A phenylalanine on a helix of the target, a NIPSNAP domain-containing protein from a Verrucomicrobiota bacterium, offers an aromatic surface within an otherwise heavily charged site. The binder is an antibody Fv, numbered sequentially along VH and along VL. Its residues carry those chain labels, and unlabelled residues belong to the target.

Target sequence: MIVATIYYFDAPVEAGFLEFFEKTVNPAAIGSGATVLAYFTTEHSENTFPALPVREGENVFVWFARFNDAAAYERHIAALTQFPRWRDEISKELARCLKRPPEILKLWPTTRSLL

Starting design: VH: DVQLQESGPSLVKPSQTLSLTCSVTGDSVTSGFWSWIRKFPGNRLEYMGYVFYRGSTNYNPSLKSRISITRDTSKNQYYLDLNSVTTEDTATYYCANEDLDYWGQGTLVTVSA VL: DIVLTQSPATLSVTPGNSVSLSCRASQSISNYLHWYQQKSHESPRLLIKAASTRVSGIPSRFSGSGSGTDFTLSINSVETEDFGMYFCQQFNEYPYTFGGGTKLEIK

Predicted structure:
């Protein structure tokens, strides 16, 4: 199972947030059972393919993690929310960075996916 | 390598404000959590609080009416202000990074009339 | 606040022997405890994270164990550079607190 977590910002994603994610959020996620695959920020070029309905102007950081199944994801969330630094510091400061609560997409790779 | 260095006066009079600077090299205060810890005579350590890179703070409740931790990203520094000091605030003051794995050398501050 | 009680206050050892340092918490802190070393005229150095995870670059003679209220730092075959103060620190709840320390000294 692949879980995409989407963070929304009021402004372009700061270099400070990227470092905070890499040094603090990512290790907490890994330590709580996530296999972190990749993370990305919004590319802000105009959409030149007019048939695609895209939400231009959103400032997004998205990261992807693998879990064996939905139960593994639930155990990860339980472990993460019980971790004191996540509970008391990391999640609080993360929430203050964000425009709105994170969006979560739970995805299954297709049979030919490399994931 | 990350290096932290405390600076400020070594002597402060009672009722005054203790003000210290932490200078950071090899990392940036534009990200993460930046902490102050103190060590009293007799080897008792006390976690004082942190400032987050966006300016929010969290303080030890025992100090929160007297303490202020701030940062200046243009100088790559963060600061401790402790108001209304007494002789009981005599300690070695350390700055430290988020994981508390990089500490400054410490600066002894004596509060004495 | 969570009180951490370290014992003994002073531990005298001949280099080459093994020692165990105790840290006891006033309430359960799960495994949310760090161990630090502080040598004379130096700043604290993190040795063990989360009760049992040795920090990269820390010699394998250092190990941590325990959970709940009783924690142990073990040093197998103490070397001369190991003498100094050892502190435990809990991060189960704010404010974070430290133990009173154990002084490891040459016998």
């Amino acid at each position: 199972m692949i879980v995409a977590t989407i963070y929304y910002f009021d402004a372009p994603v700061e270099a400070g947030f990227l470092e905070f994610f890499e040094k603090t959020v990512n290790p907490a996620a890994i330590g709580s059972g996530a296999t972190v695959l990749a993370y990305f920020t919004t590319e802000h070029s105009e959409n030149t393919f007019p048939a695609l309905p895209v939400r231009e102007g959103e400032n997004v950081f998205v990261w992807f993690a693998r879990f064996n199944d939905a139960a593994a994801y639930e155990r990860h969330i339980a472990a993460l929310t019980q971790f004191p630094r996540w509970r008391d510091e990391i999640s609080k400061e993360l929430a203050r960075c964000l425009k709105r609560p994170p969006e979560i997409l739970k995805l299954w790779p297709t049979t030919r996916s490399l994931l | 390598d990350v290096q932290l260095q405390e600076s400020g006066p070594s002597l402060v009079k009672p009722s005054q404000t203790l003000s210290l600077t932490c200078s950071v090299t090899g990392d940036s205060v534009t990200s993460g959590f930046w902490s102050w810890i103190r060590k009293f005579p007799g080897n008792r350590l006390e976690y004082m609080g942190y400032v987050f890179y966006r300016g929010s703070t969290n303080y030890n409740p025992s100090l929160k009416s007297r303490i202020s931790i701030t940062r200046d990203t243009s100088k790559n520094q963060y600061y401790l202000d402790l108001n209304s000091v007494t002789t009981e605030d005599t300690a070695t003051y350390y700055c430290a990074n988020e994981d508390l794995d990089y500490w400054g050398q410490g600066t002894l501050v004596t509060v004495s009339a | 606040d969570i009180v951490l009680t370290q014992s003994p206050a002073t531990l005298s050892v001949t280099p080459g022997n093994s020692v165990s340092l105790s840290c006891r918490a006033s309430q359960s802190i799960s495994n949310y405890l760090h161990w630090y070393q502080q040598k004379s005229h130096e700043s604290p150095r993190l040795l063990i994270k989360a009760a049992s995870t040795r920090v990269s670059g820390i010699p394998s003679r250092f190990s941590g164990s325990g959970s709940g209220t009783d924690f142990t730092l073990s040093i197998n075959s103490v070397e001369t550079e190991d003498f100094g103060m050892y502190f435990c620190q809990q991060f189960n709840e704010y404010p974070y607190t430290f133990g009173g320390g154990t002084k490891l000294e040459i016998k």

Nothing here is measured in a laboratory: every structure is predicted, and every effect is judged by computation.

In the starting model, that phenylalanine, F20, is surrounded by VH F33, VH F52 and VH Y53. VH Y50 and VH S56 hydrogen-bond to E93, while VH E98 and VH D99 form salt bridges with R85. VH D27 pairs with K23, and VH R54 with E14. VL meets the stretch from F83 to E89. Each step modifies the best design so far, called the parent, and is compared with it.

Step 1 makes the change VH F52Y, and the modelled interface deteriorates sharply. In the parent, this ring rests against F20, E93 and C97. With tyrosine, the model cannot place the antibody reliably, so there are no new contacts to inspect. The added hydroxyl may lack room or be costly to bury there. Phenylalanine stays.

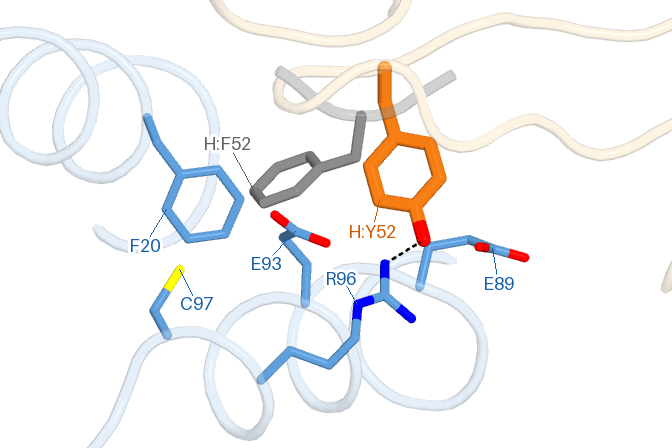
VH F52Y with the old side chain in gray, the new one in orange, and target residues F20, E89, E93, R96 and C97 in blue. The close-ups each come from a single predicted structure, whose polar contacts are dashed; some don't hold up in repeat predictions, and the text doesn't count them.

Step 2, VL N92F, is predicted to destabilize the complex severely. The asparagine hydrogen-bonds to R87 through its own backbone, which phenylalanine could in principle also do, yet no trustworthy binding arrangement emerges. The bulk of the ring is a possible cause, and the change is dropped.

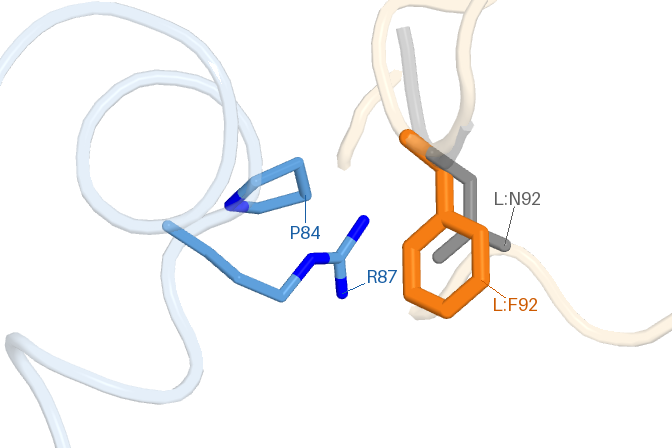
VL N92F laid onto the parent's pose, beside target P84 and R87.

With VH V29I in step 3, the modelled interface improves. Neither valine nor isoleucine at this CDR-H1 position touches the target consistently, so contacts do not explain the gain. The extra methylene might settle the loop's internal packing. This design becomes the parent.

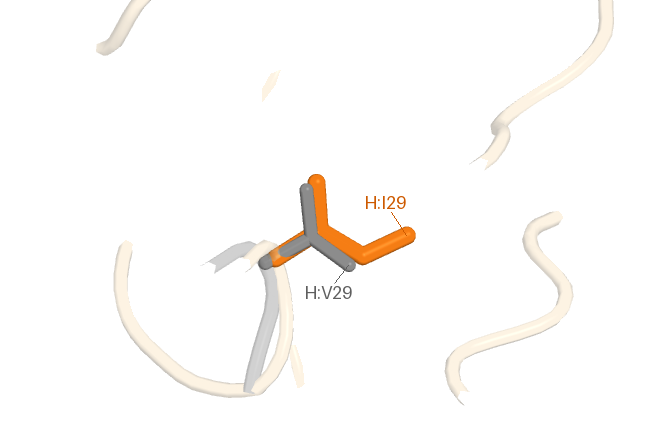
VH V29I, with no target residue close enough to draw.

Step 4 combines VH S31R, VH Y50W and VL Y32Q, a set expected to hurt badly. In the parent, VH S31 lies against G16 and E19 and hydrogen-bonds to the backbone of G16 and F20. VH Y50 bonds to E93, and VL Y32 covers F83 and P84. The variant has no dependable placement. Arginine may be too large so near the target backbone, tryptophan lacks the hydroxyl, and glutamine gives up a ring, but the blame cannot be divided. None is kept.

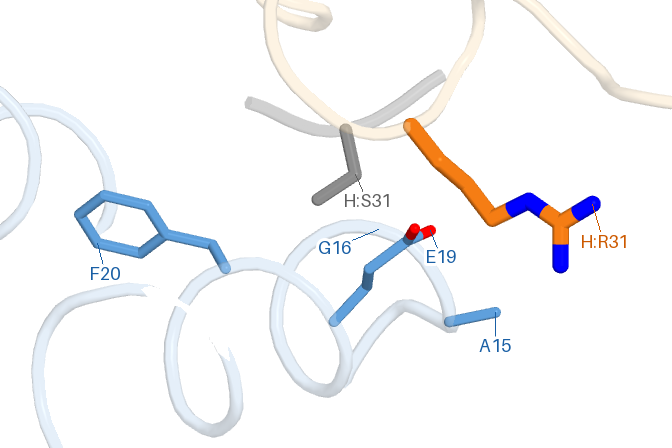
VH S31R near target A15, G16, E19 and F20.

In step 5, VH T30V is predicted to destabilize the complex. Both residues only graze G16, leaving no contact difference to account for the result. Valine has nearly the shape of threonine, so the loop may prefer a hydroxyl here. The parent is retained.

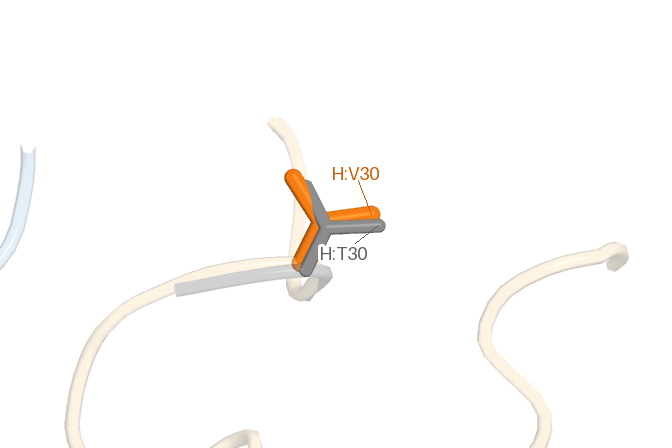
VH T30V, with no target residue within drawing distance.

Step 6 brings VH S31K, VH F52I and VH E98K, and the modelled interface deteriorates greatly. These remove the serine that bonds to the target backbone, a ring beside F20, and the carboxylate that engages T24 and R85. The model finds no convincing way to dock the result. Lysine near R85 could be repelled, though any of the changes might be responsible, and all are discarded.

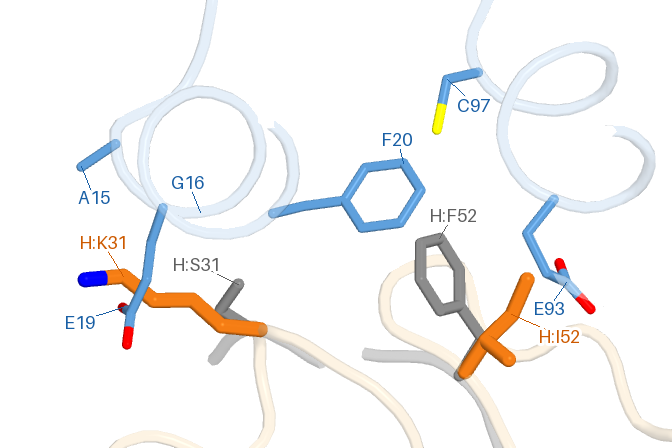
VH S31K and VH F52I laid onto the parent's pose, with target G16, E19, F20, E93 and C97.

VH E98F, VL Y94F and VL Y96L make up step 7 and together are expected to hurt. VH F98 gives up the salt bridge to R85 and the hydrogen bond to T24. It instead lies against T24, R85, E89 and I90, with its backbone bonding to R85, and VL F91 also settles against R85. VL F94 brushes D88 and E89 as the tyrosine does, while VL L96 loses the hydrogen bond and packing with E89. The added packing apparently does not repay the lost polar contacts, and the parent stands.

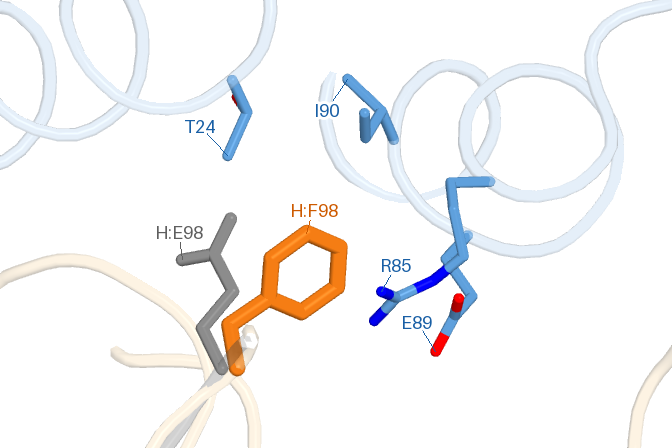
VH E98F among target T24, R85, E89 and I90.

Step 8 introduces VL Y32F, VL F91H and VL N92I, which are predicted to destabilize the complex strongly. VL F32 still covers F83 and P84. VL H91 leans on R85, which the phenylalanine only skims, and VL I92 keeps the backbone bond to R87 while adding contact with P84. These contacts do not explain so large a loss. As in step 2, a hydrophobic residue replaces VL N92, but here its effect is not isolated. The set is rejected.

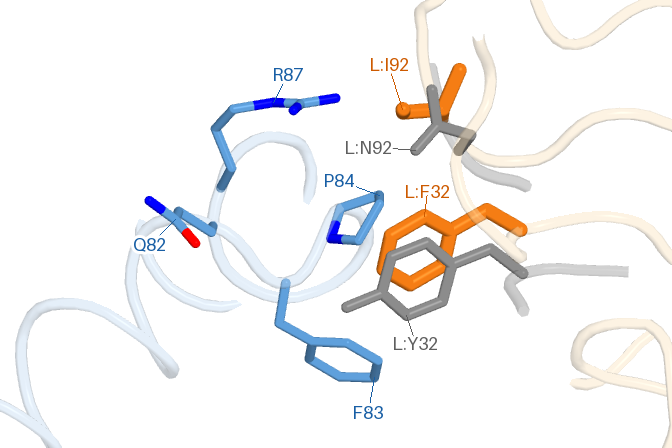
VL Y32F and VL N92I beside target Q82, F83, P84 and R87.

After VH L100Q in step 9, the modelled interface deteriorates. Neither residue holds a steady contact with the target, but the contacts of CDR-H1 rearrange. VH S31 loses its packing against G16 and its bonds to the backbone of G16 and F20, and rests against F20 instead. VH T30 gains a hydrogen bond to E19, and the backbone of VH S28 gains one to K23. The exchange seems to be a poor one, and the parent is unchanged.

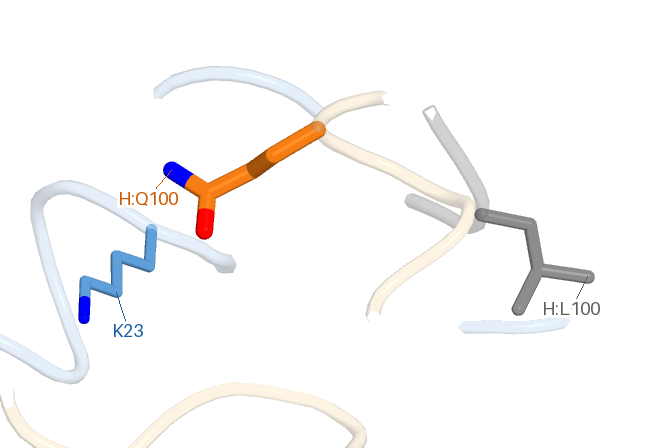
VH L100Q near target K23, with the parent laid onto the new pose.

Step 10 joins VH Y50N, VH E98Y and VL Y94R, and is expected to hurt a great deal. Asparagine is probably too short to replace the tyrosine over E89 and E93. VH Y98 cannot form a salt bridge with R85, and VL R94 puts a charge where the parent only brushes D88 and E89. With no reliable model of the bound state, the cause stays open, and nothing carries forward.

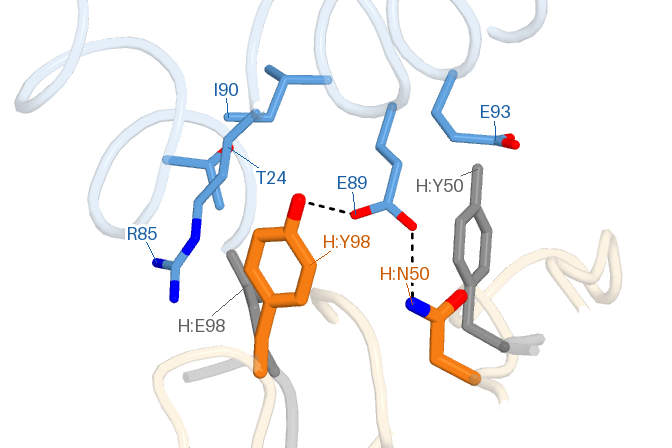
VH E98Y and VH Y50N with target T24, R85, E89, I90 and E93.

Step 11, VL Y96R, is predicted to stabilize the complex. The tyrosine lies against E89 and hydrogen-bonds to it, whereas the arginine's only notable feature in this model is its closeness to the like-charged R85. That does not explain a gain. A general attraction to the nearby acids D88 and E89 is a plausible inference. The new parent carries VH V29I and VL Y96R.

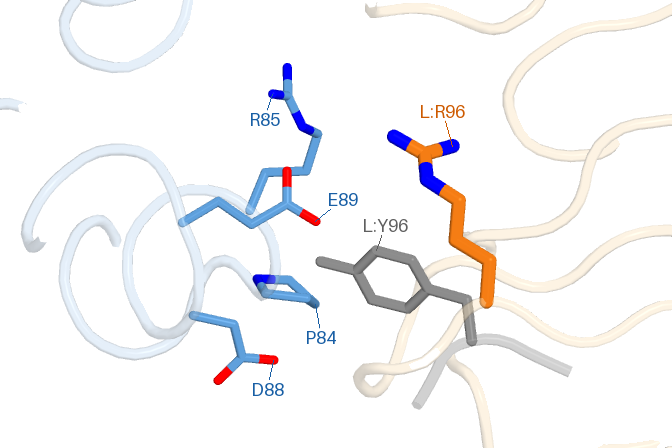
VL Y96R near target P84, R85, D88 and E89.

With VH E98L in step 12, the modelled interface deteriorates steeply. Glutamate hydrogen-bonds to T24 and both touches and ion-pairs with R85, while leucine merely rests against E89. Elsewhere, VH S56 gains a hydrogen bond to target R96. An acid probably suits the surroundings of R85 better, a reading consistent with the combinations that place lysine, phenylalanine or tyrosine here. Glutamate stays.

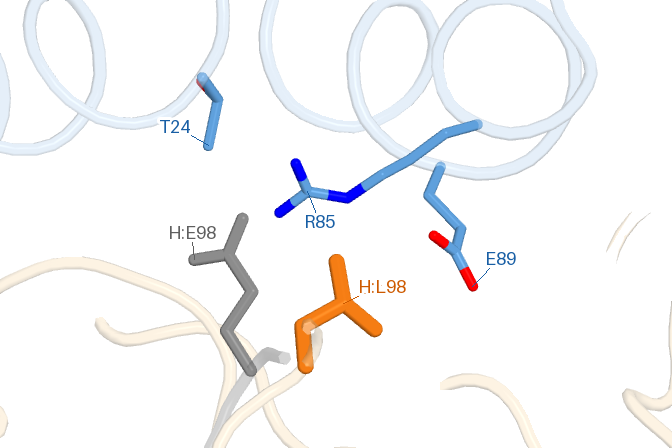
VH E98L beside target T24, R85 and E89.

Step 13 applies VH Y53F, VH S56G and VL Y32L, a combination predicted to destabilize the complex greatly. In the parent, VH Y53 hydrogen-bonds to the backbone of F17, VH S56 bonds to E93 and touches target R96, and VL Y32 lies over F83 and P84. The variant's position on the target is too uncertain to interpret. Losing the VH hydroxyls or the VL ring could each matter, and the parent keeps them all.

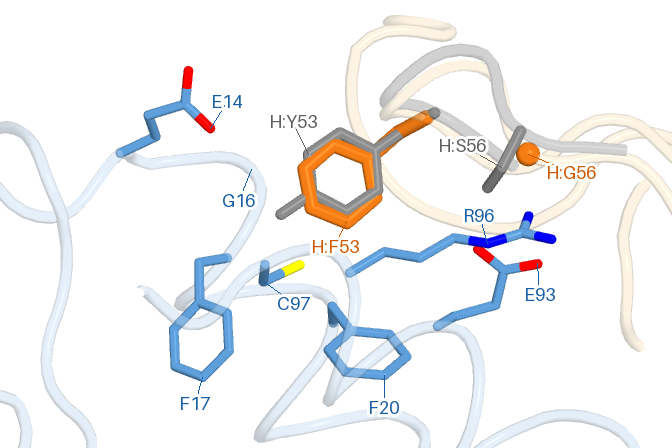
VH Y53F and VH S56G with target residues G16, F17, F20, E93 and R96.

VH T30S, VH L100Q and VL Y94L form step 14 and together are expected to help. VH S30 keeps a hydroxyl and still grazes G16, VH Q100 now just reaches K23, and VL L94 rests against D88 as the parent's tyrosine does. VH F33 gains packing with R85, and VL F91 with F83. VH E98, however, loses its contacts with T24 and R85, so that salt bridge is dispensable here and may not be the whole explanation for step 12. No single change earns the credit. VH L100Q is predicted to hurt alone in an earlier parent, so either its effect depends on context or its companions outweigh it. All three carry forward.

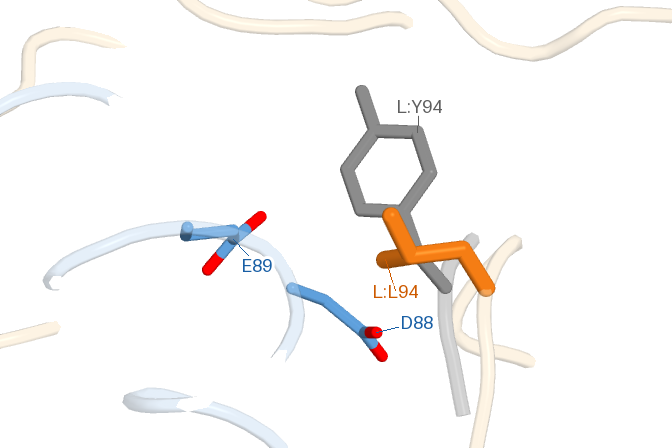
VL Y94L beside target D88 and E89.

Step 15 makes the change VH F52K, and the modelled interface deteriorates severely. Lysine abandons F20, E93 and C97 to lie against E89 and form a salt bridge with it, and the antibody shifts on the target. VH S31 loses its hold on G16 and the F20 backbone, while new contacts link VH S28 to K23, VH Y50 to E89 and VH Y53 to E93. Taken with the tyrosine and isoleucine variants, this suggests that the spot suits a plain nonpolar ring. The change is dropped.

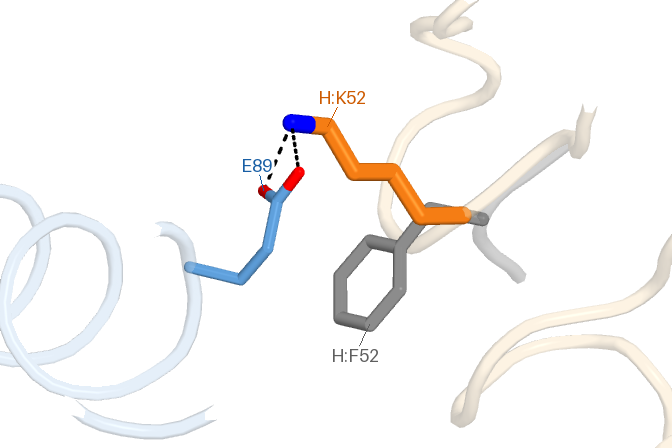
VH F52K with target E89, the parent laid onto the new pose.

The best design overall comes from step 14 and carries VH V29I, VH T30S, VH L100Q, VL Y94L and VL Y96R. Its interface is confidently modelled and greatly improved over the start. In this model VL R96 forms a salt bridge with E89 while remaining near R85, and VH D99 still pairs with R85.

Final design: VH: DVQLQESGPSLVKPSQTLSLTCSVTGDSISSGFWSWIRKFPGNRLEYMGYVFYRGSTNYNPSLKSRISITRDTSKNQYYLDLNSVTTEDTATYYCANEDQDYWGQGTLVTVSA VL: DIVLTQSPATLSVTPGNSVSLSCRASQSISNYLHWYQQKSHESPRLLIKAASTRVSGIPSRFSGSGSGTDFTLSINSVETEDFGMYFCQQFNELPRTFGGGTKLEIK

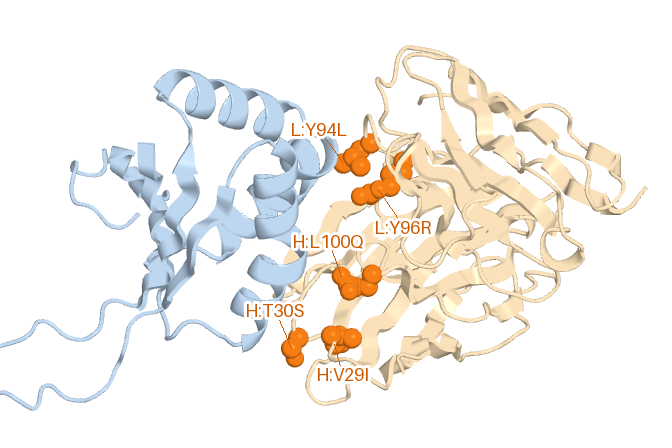
The whole final complex, with the target in pale blue, the binder in pale orange, and side chains that differ from the start as orange spheres.

The predictions favor an aromatic cluster of VH F33, VH F52 and VH Y53 around F20, with the clearest evidence for phenylalanine at VH 52. Around it, they retain a small serine at VH 31 against the target backbone, hydroxyls at VH 50 and VH 56 for E93, and a ring at VL 32 over F83 and P84, although these positions are varied only in combinations. They favor an acid at VH 98, alongside the untested VH D99, and arginine at VL 96 facing E89. Away from close contact, they prefer isoleucine to valine at VH 29 and appear to prefer a small hydroxyl-bearing residue at VH 30. They argue against a hydroxyl or positive charge at VH 52, hydrophobic replacements for VL N92 or VH E98, and, more tentatively, long basic side chains at VH 31 or changes that pull its serine away from the target backbone.